Engineer: The target is RelE, an addiction module toxin from Sphingomonas, and the binder is a nanobody.

Target sequence: MRAIRWSREARADLTEIDDCYRPLNADYARRIGRKAIAASGFLALHPGAGELLPDRLIRKWRVAGTPYLILYRVEGSNLRVVRLIHAARDWTNFV

Starting nanobody: QVQLQESGGGLVQAGGSLRLSCVASGRTSSSIIGVWFRQAPGKERKFVAAIYGGRTAYAESVKGRFTISRDNAKNTVHLQMNSLKPEDTAVYYCHSENVNSDDHYWGKGTQVTVSS

Predicted structure:
Amino acid sequence: MRAIRWSREARADLTEIDDCYRPLNADYARRIGRKAIAASGFLALHPGAGELLPDRLIRKWRVAGTPYLILYRVEGSNLRVVRLIHAARDWTNFV
Amino acid sequence: QVQLQESGGGLVQAGGSLRLSCVASGRTSSSIIGVWFRQAPGKERKFVAAIYGGRTAYAESVKGRFTISRDNAKNTVHLQMNSLKPEDTAVYYCHSENVNSDDHYWGKGTQVTVSS
Repeated sequence: MRAIRWSREARADLTEIDDCYRPLNADYARRIGRKAIAASGFLALHPGAGELLPDRLIRKWRVAGTPYLILYRVEGSNLRVVRLIHAARDWTNFV
Repeated sequence: QVQLQESGGGLVQAGGSLRLSCVASGRTSSSIIGVWFRQAPGKERKFVAAIYGGRTAYAESVKGRFTISRDNAKNTVHLQMNSLKPEDTAVYYCHSENVNSDDHYWGKGTQVTVSS
């Protein structure tokens, strides 16, 4: 089973999302966080599921039921979450 | 389908104020979070402020200077920006997210430029 490693930037992304939404709707904030963590678990089991980005080893995966994408890469025995970004952003500029 | 249109951007001197507006057209509901994001040149798009019902949230860099509000009768979200600094220079994007679905929408952005 691949170990899941969240980069410093990806952990900051998750914290920013939680800080943004928790005061507005705690259930929504918790749902986004839970779904993002669950998606990383799924990707650790199915690392090829995400779409491979052109010219890079980075893959993207939509976090189901949220407007967020996981950008990740496979690093030997690890799955590295590179970023957690809003799907409407230009994700090509985050890697 | 919802369409968002921003207005109120422009050039202003440091210490000045601007008021941004975001008008939503189409189907709207009470389950919509109104959000402002901004993107400085060469930087990633970042959260500024959000409003849901009577609750608000602000990025730390704008607390005390910016105020988000909503006029439900006009389907409009406002961002009052006071004590503007050059680092507030960015394209400001209106965004909406439905707490009960995957629906979310972006406006096209309005430029805010704060000169020193």

What is the site like?

Analyst: It combines the target's helical residues C20, Y21, L24 and Y28, a loop around P67, and strand residues R83 and H86. The structures and binding effects here are all model predictions, so experiments might show something different. Numbering runs sequentially along each chain, without an antibody scheme. Each round edits the template, meaning the best nanobody so far.

Engineer: R55 rests on target L24, while V99 lies against target Y28 and makes a backbone hydrogen bond to target R31. What does R55L+V99M do to engagement?

Analyst: The prediction is weaker engagement, so the template stays. The variant has no reliable placement on the target, leaving the cause open.

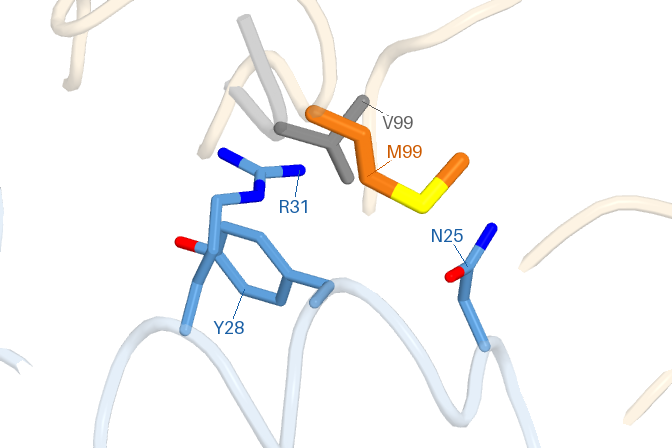
V99M beside target N25, Y28 and R31, with the old side chain gray, the new one orange and target residues blue. Dashes in these pictures mark polar contacts in a single prediction; the text counts only contacts that most of the models share.

Engineer: V99G+D102P changes that same valine and an aspartate touching target G65. Is binding up, down or flat?

Analyst: Predicted down, with no dependable pose. Glycine may give up the packing on target Y28, but the proline's effect can't be separated out.

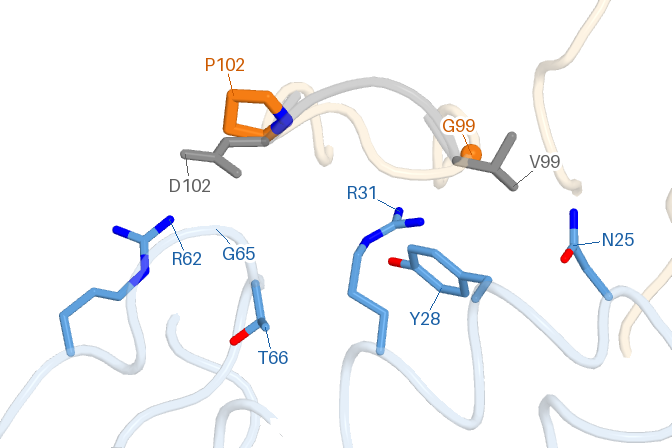
V99G+D102P laid onto the template's pose, near target Y28, R31 and G65.

Engineer: Y52 contacts target L24 and N25, and D102 meets target G65. Is Y52L+D102P affinity-enhancing, reducing or neutral?

Analyst: Computed as about neutral, so neither edit is kept. L52 retains only target L24, P102 has no steady contact, and binder R55 gains a hydrogen bond to target L24's backbone. The losses and the gain may cancel.

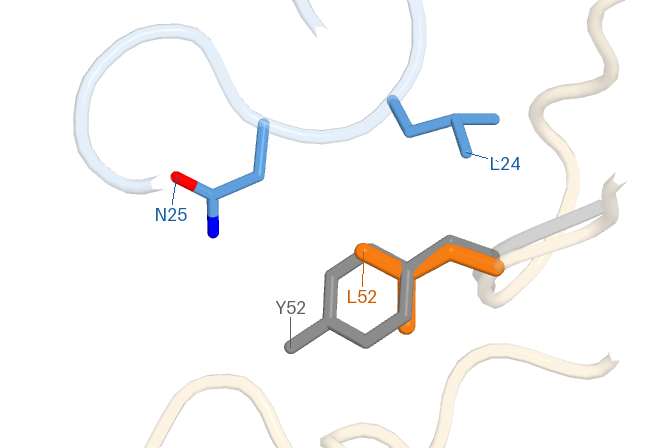
Y52L beside target L24 and N25.

Engineer: I32 has no steady target contact, and H104 sits against target P67. Would I32L+H104F help or hurt?

Analyst: It's predicted to help, and becomes the template. F104 spreads across target R62, T66 and P67, while L32 still has no steady partner and binder A57 eases off target L24. The phenyl ring's broader packing may contribute, though neither edit is tested alone.

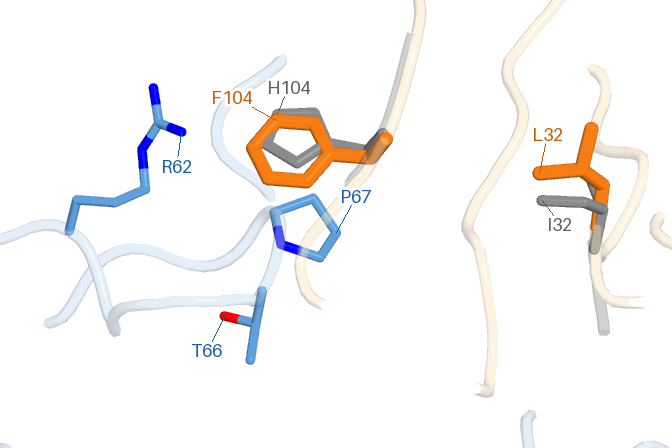
I32L+H104F with target R62, T66 and P67, the old binder laid onto the new pose.

Engineer: N100 only grazes target R31. Is the N100W variant the better binder?

Analyst: No, predicted worse, and its position on the target is uncertain. Tryptophan may be too bulky for this part of CDR3.

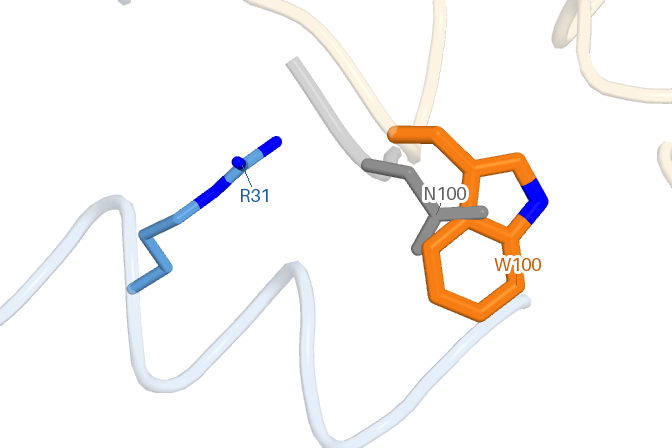
N100W beside target R31.

Engineer: A57 brushes target C20 and L24. D102 touches target G65 and now forms a salt bridge with target K35. Would A57N+D102P hurt how the binder sticks?

Analyst: No, it's expected to help, and both edits carry forward. N57 hydrogen-bonds to the backbone of target D19 and C20 and lies against P23 and L24. P102 keeps target G65 but loses the salt bridge. The pose shifts: binder E44 switches from target R89 to R83, and binder W106 reaches target R89. Asparagine's amide plausibly suits the exposed backbone, although the gain belongs to the pair.

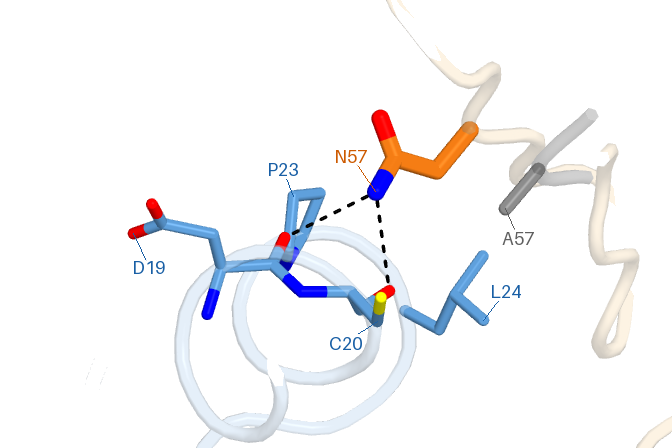
A57N beside target D19, C20, P23 and L24.

Engineer: N57Y+H95S replaces that asparagine and a histidine that touches and hydrogen-bonds to target H86. What happens to engagement?

Analyst: It's modelled as weaker. Y57 lies against target D19, C20 and P23 without hydrogen bonds, and S95 hardly reaches target H86. Packing probably can't make up for the lost bonds.

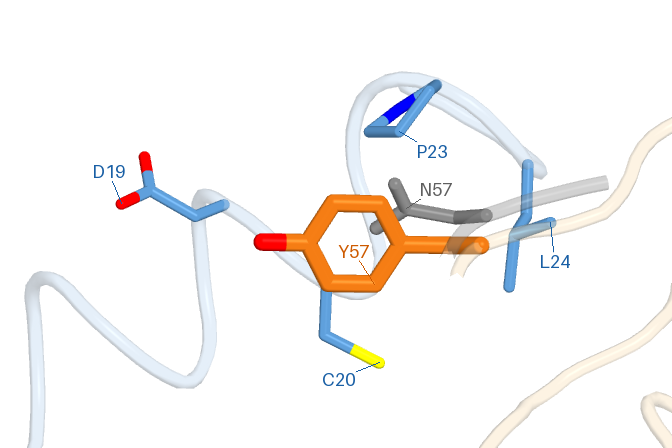
N57Y beside target D19, C20, P23 and L24.

Engineer: A50 skims target L24, and N57 holds its bonds to the target backbone. Up, down or flat after A50S+N57S?

Analyst: Far down in the prediction, with no trustworthy pose. Serine may be too short to replace asparagine, or a hydroxyl at 50 may suit the nearby target leucine poorly.

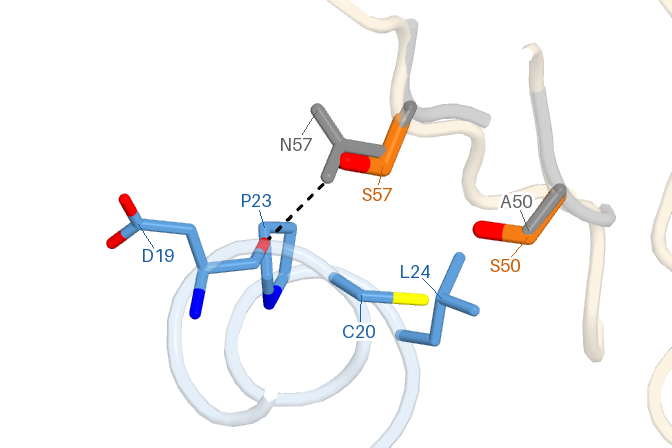
A50S+N57S near target D19, C20, P23 and L24.

Engineer: Y52 and R55 both lean on target L24, with Y52 also on target N25. How would you categorise Y52P+R55K?

Analyst: As strongly affinity-reducing, by prediction. There are no reliable contacts to read. Proline could distort CDR2, but lysine may share the blame.

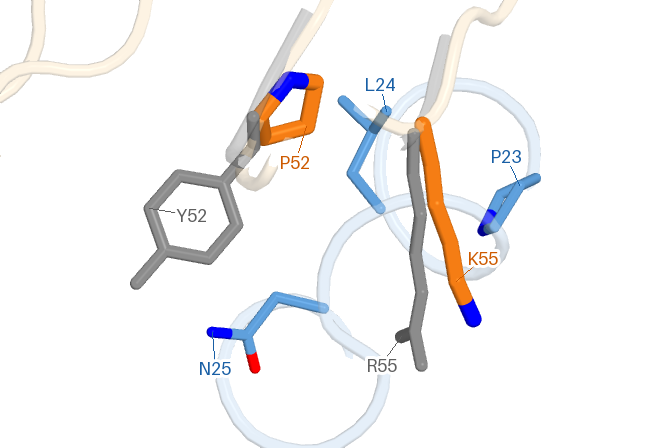
Y52P+R55K laid onto the template's pose, near target P23, L24 and N25.

Engineer: A50I+Y52F enlarges the alanine skimming target L24 and removes that same tyrosine's hydroxyl. Help or hurt?

Analyst: It's predicted to hurt badly. I50 reaches target C20, Y21 and L24, and F52 keeps the tyrosine's partners. But the pose shifts: binder F47 leaves target C20, N57 loses its bond to target D19, and E44 trades target R83 for R89. Extra bulk at 50 may push other contacts out of place.

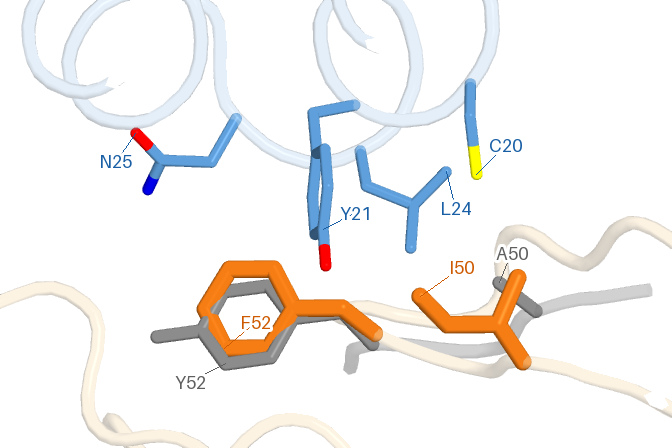
A50I+Y52F beside target C20, Y21, L24 and N25.

Engineer: V99 contacts target Y28 and R31, and P102 touches target G65. Is V99E+P102L the better binder?

Analyst: No, predicted far worse, without a credible pose. A charged glutamate may be a poor replacement against target Y28's ring, though leucine's part is unknown.

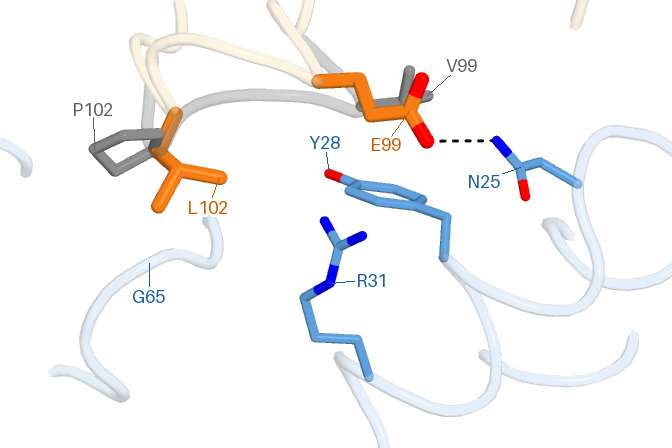
V99E+P102L near target Y28, R31 and G65.

Engineer: I51 scarcely meets target L24, and F104 now covers target T66 and P67. Would I51L+F104M hurt the binder's grip?

Analyst: Yes, it's predicted to hurt. L51 stays marginal and M104 keeps only target P67. Binder W106 loses target R89, and E44 moves there from target R83. The reduced packing may matter, but so might the edit at 51.

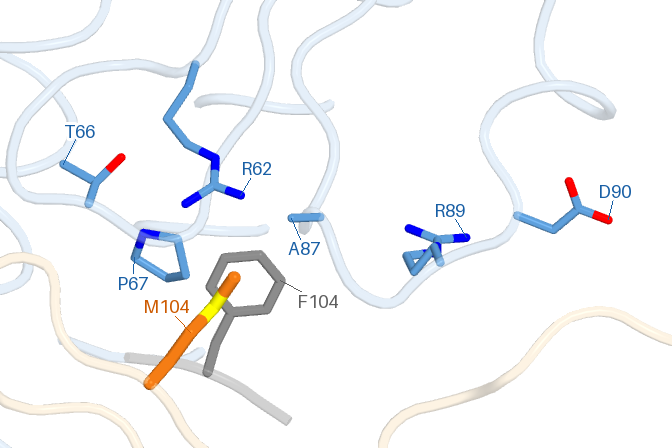
F104M with target R62, T66, P67 and R89.

Engineer: R55 rests on target L24. E97 hydrogen-bonds to target Y21, Y28 and H86, and touches P67. What does R55Q+E97R mean for engagement?

Analyst: Much weaker predicted engagement, with no settled pose. Arginine is longer, oppositely charged and unable to accept those hydrogen bonds, so it probably disrupts the network, whatever glutamine does.

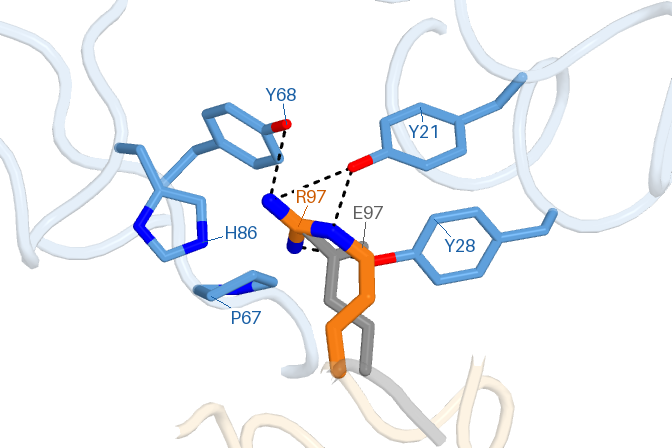
E97R among target Y21, Y28, P67, Y68 and H86.

Engineer: Y52 still lies against target L24 and N25. Up, down or flat with Y52L alone?

Analyst: Predicted up, making this the template. L52 only brushes those two residues, so the contacts don't explain the gain. The same edit came out about neutral alongside D102P on the starting design, which suggests that context matters.

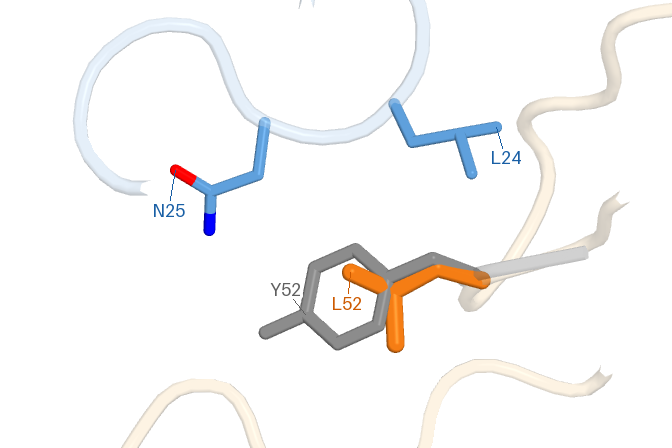
Y52L next to target L24 and N25.

Engineer: A50 and T56 each make only glancing contact with target L24. Which category fits A50G+T56G?

Analyst: Affinity-reducing, as computed. Both glycines stay marginal, and binder N57 packs against target L24, but E97 loses a hydrogen bond to target Y68 that the current template has. Two glycines may make CDR2 too flexible.

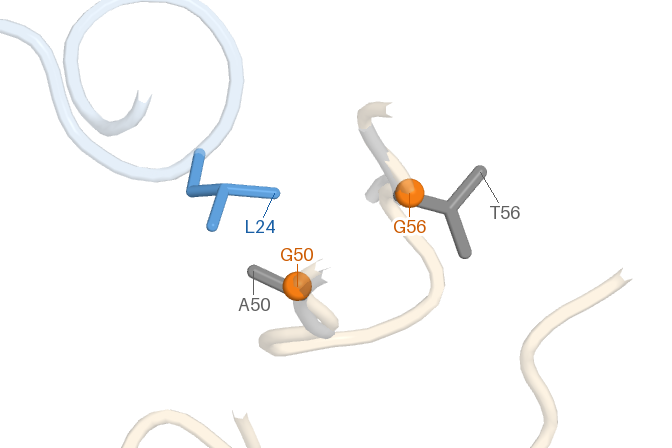
A50G+T56G near target L24.

Engineer: E97 bonds to target Y21, Y28, Y68 and H86, while F104 now contacts target P67 and A87. Would E97Y+F104M help or hurt?

Analyst: It's expected to hurt greatly, and no convincing pose emerges. A bulky tyrosine probably can't serve the carboxylate's partners, though methionine may contribute too.

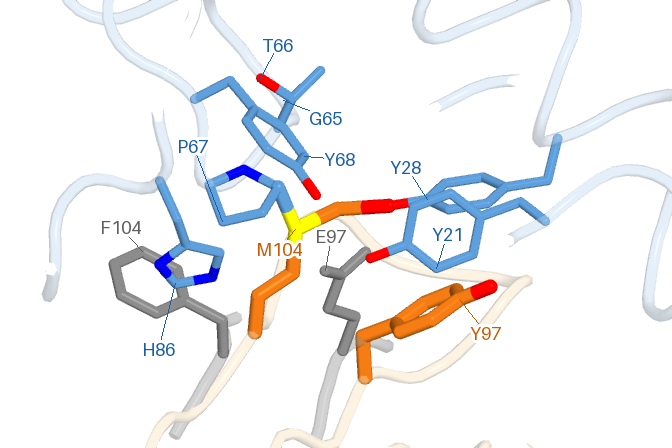
E97Y+F104M among target Y21, Y28, P67, Y68 and H86.

Engineer: P102 touches target G65, and F104 has target P67 and A87. Is P102A+F104N the better binder?

Analyst: Yes, predicted better, and both edits enter the template. A102 contacts target G65 and T66, while N104 keeps target P67. Removing proline may let CDR3 settle against this loop. Neither edit is isolated, but a ring at 104 appears dispensable here.

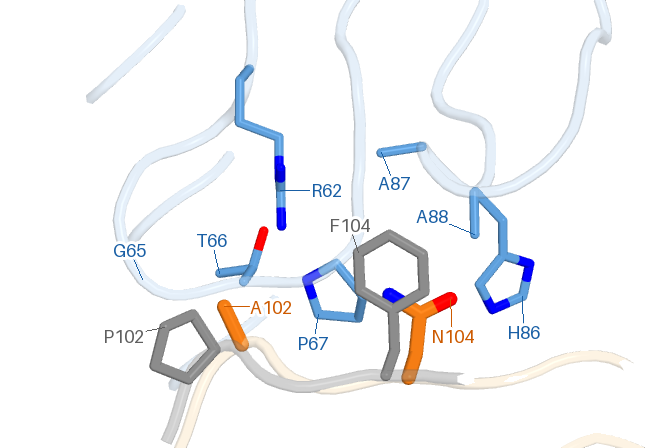
P102A+F104N near target G65, T66, P67 and A87.

Engineer: V35 just reaches target Y21, and E97 bonds to the target's three tyrosines and H86. Would V35I+E97I hurt how it sticks?

Analyst: Yes, it's predicted to hurt severely. I35 packs against target Y21, and I97 against target Y21 and Y28, but the glutamate's hydrogen bonds vanish. Hydrophobic contact seems a poor substitute for satisfying those polar groups.

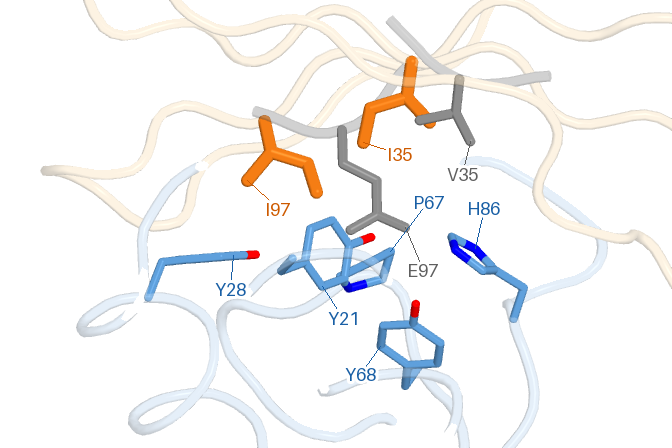
V35I+E97I among target Y21, Y28, Y68 and H86.

Engineer: L52 now rests on target L24. What is the consequence of L52T for engagement?

Analyst: Far weaker in the prediction, with no reliable placement. Shorter, polar and branched near the backbone, threonine may cover target L24 poorly or reshape CDR2.

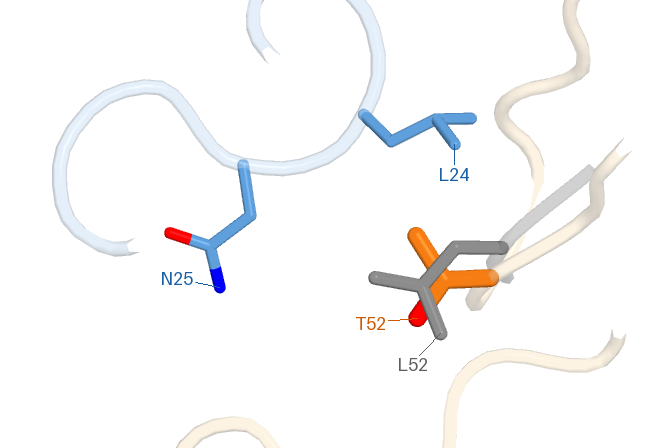
L52T beside target L24 and N25.

Engineer: Which design comes out best overall?

Analyst: The one carrying I32L+Y52L+A57N+D102A+H104N. It's predicted to bind far better than the start, with moderate confidence in its interface.

Final sequence: QVQLQESGGGLVQAGGSLRLSCVASGRTSSSLIGVWFRQAPGKERKFVAAILGGRTNYAESVKGRFTISRDNAKNTVHLQMNSLKPEDTAVYYCHSENVNSADNYWGKGTQVTVSS

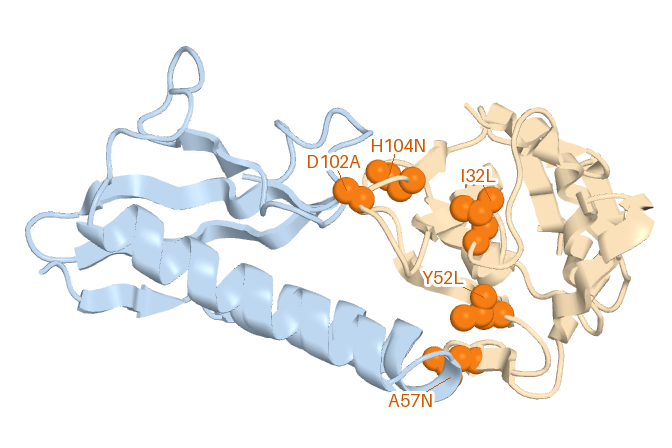
The whole final complex, with the target pale blue, the binder pale orange and side chains that differ from the start as orange spheres.

Engineer: What does this target want from a binder?

Analyst: The predictions favor a polar core: glutamate at 97 bonding to target Y21, Y28, Y68 and H86, histidine at 95 for target H86, and asparagine at 57 for the backbone of target D19 and C20.

Around that core, they favor moderately sized hydrophobic side chains, with leucine at 52 against target L24 and valine at 99 against target Y28. Alanine at 102 and asparagine at 104 together suit the target loop from G65 to P67. Binder R55 also rests on target L24. Binder I33, F37, F47 and W106 add packing, and E44 pairs with target R83, though no edit tests those five.

They argue against replacing E97 or V99, putting threonine or proline at 52, changing the small alanine at 50, or adding glycines to CDR2, with the caution that most of this evidence comes from paired edits. Above all, they disfavor gaining packing at the cost of the core hydrogen bonds.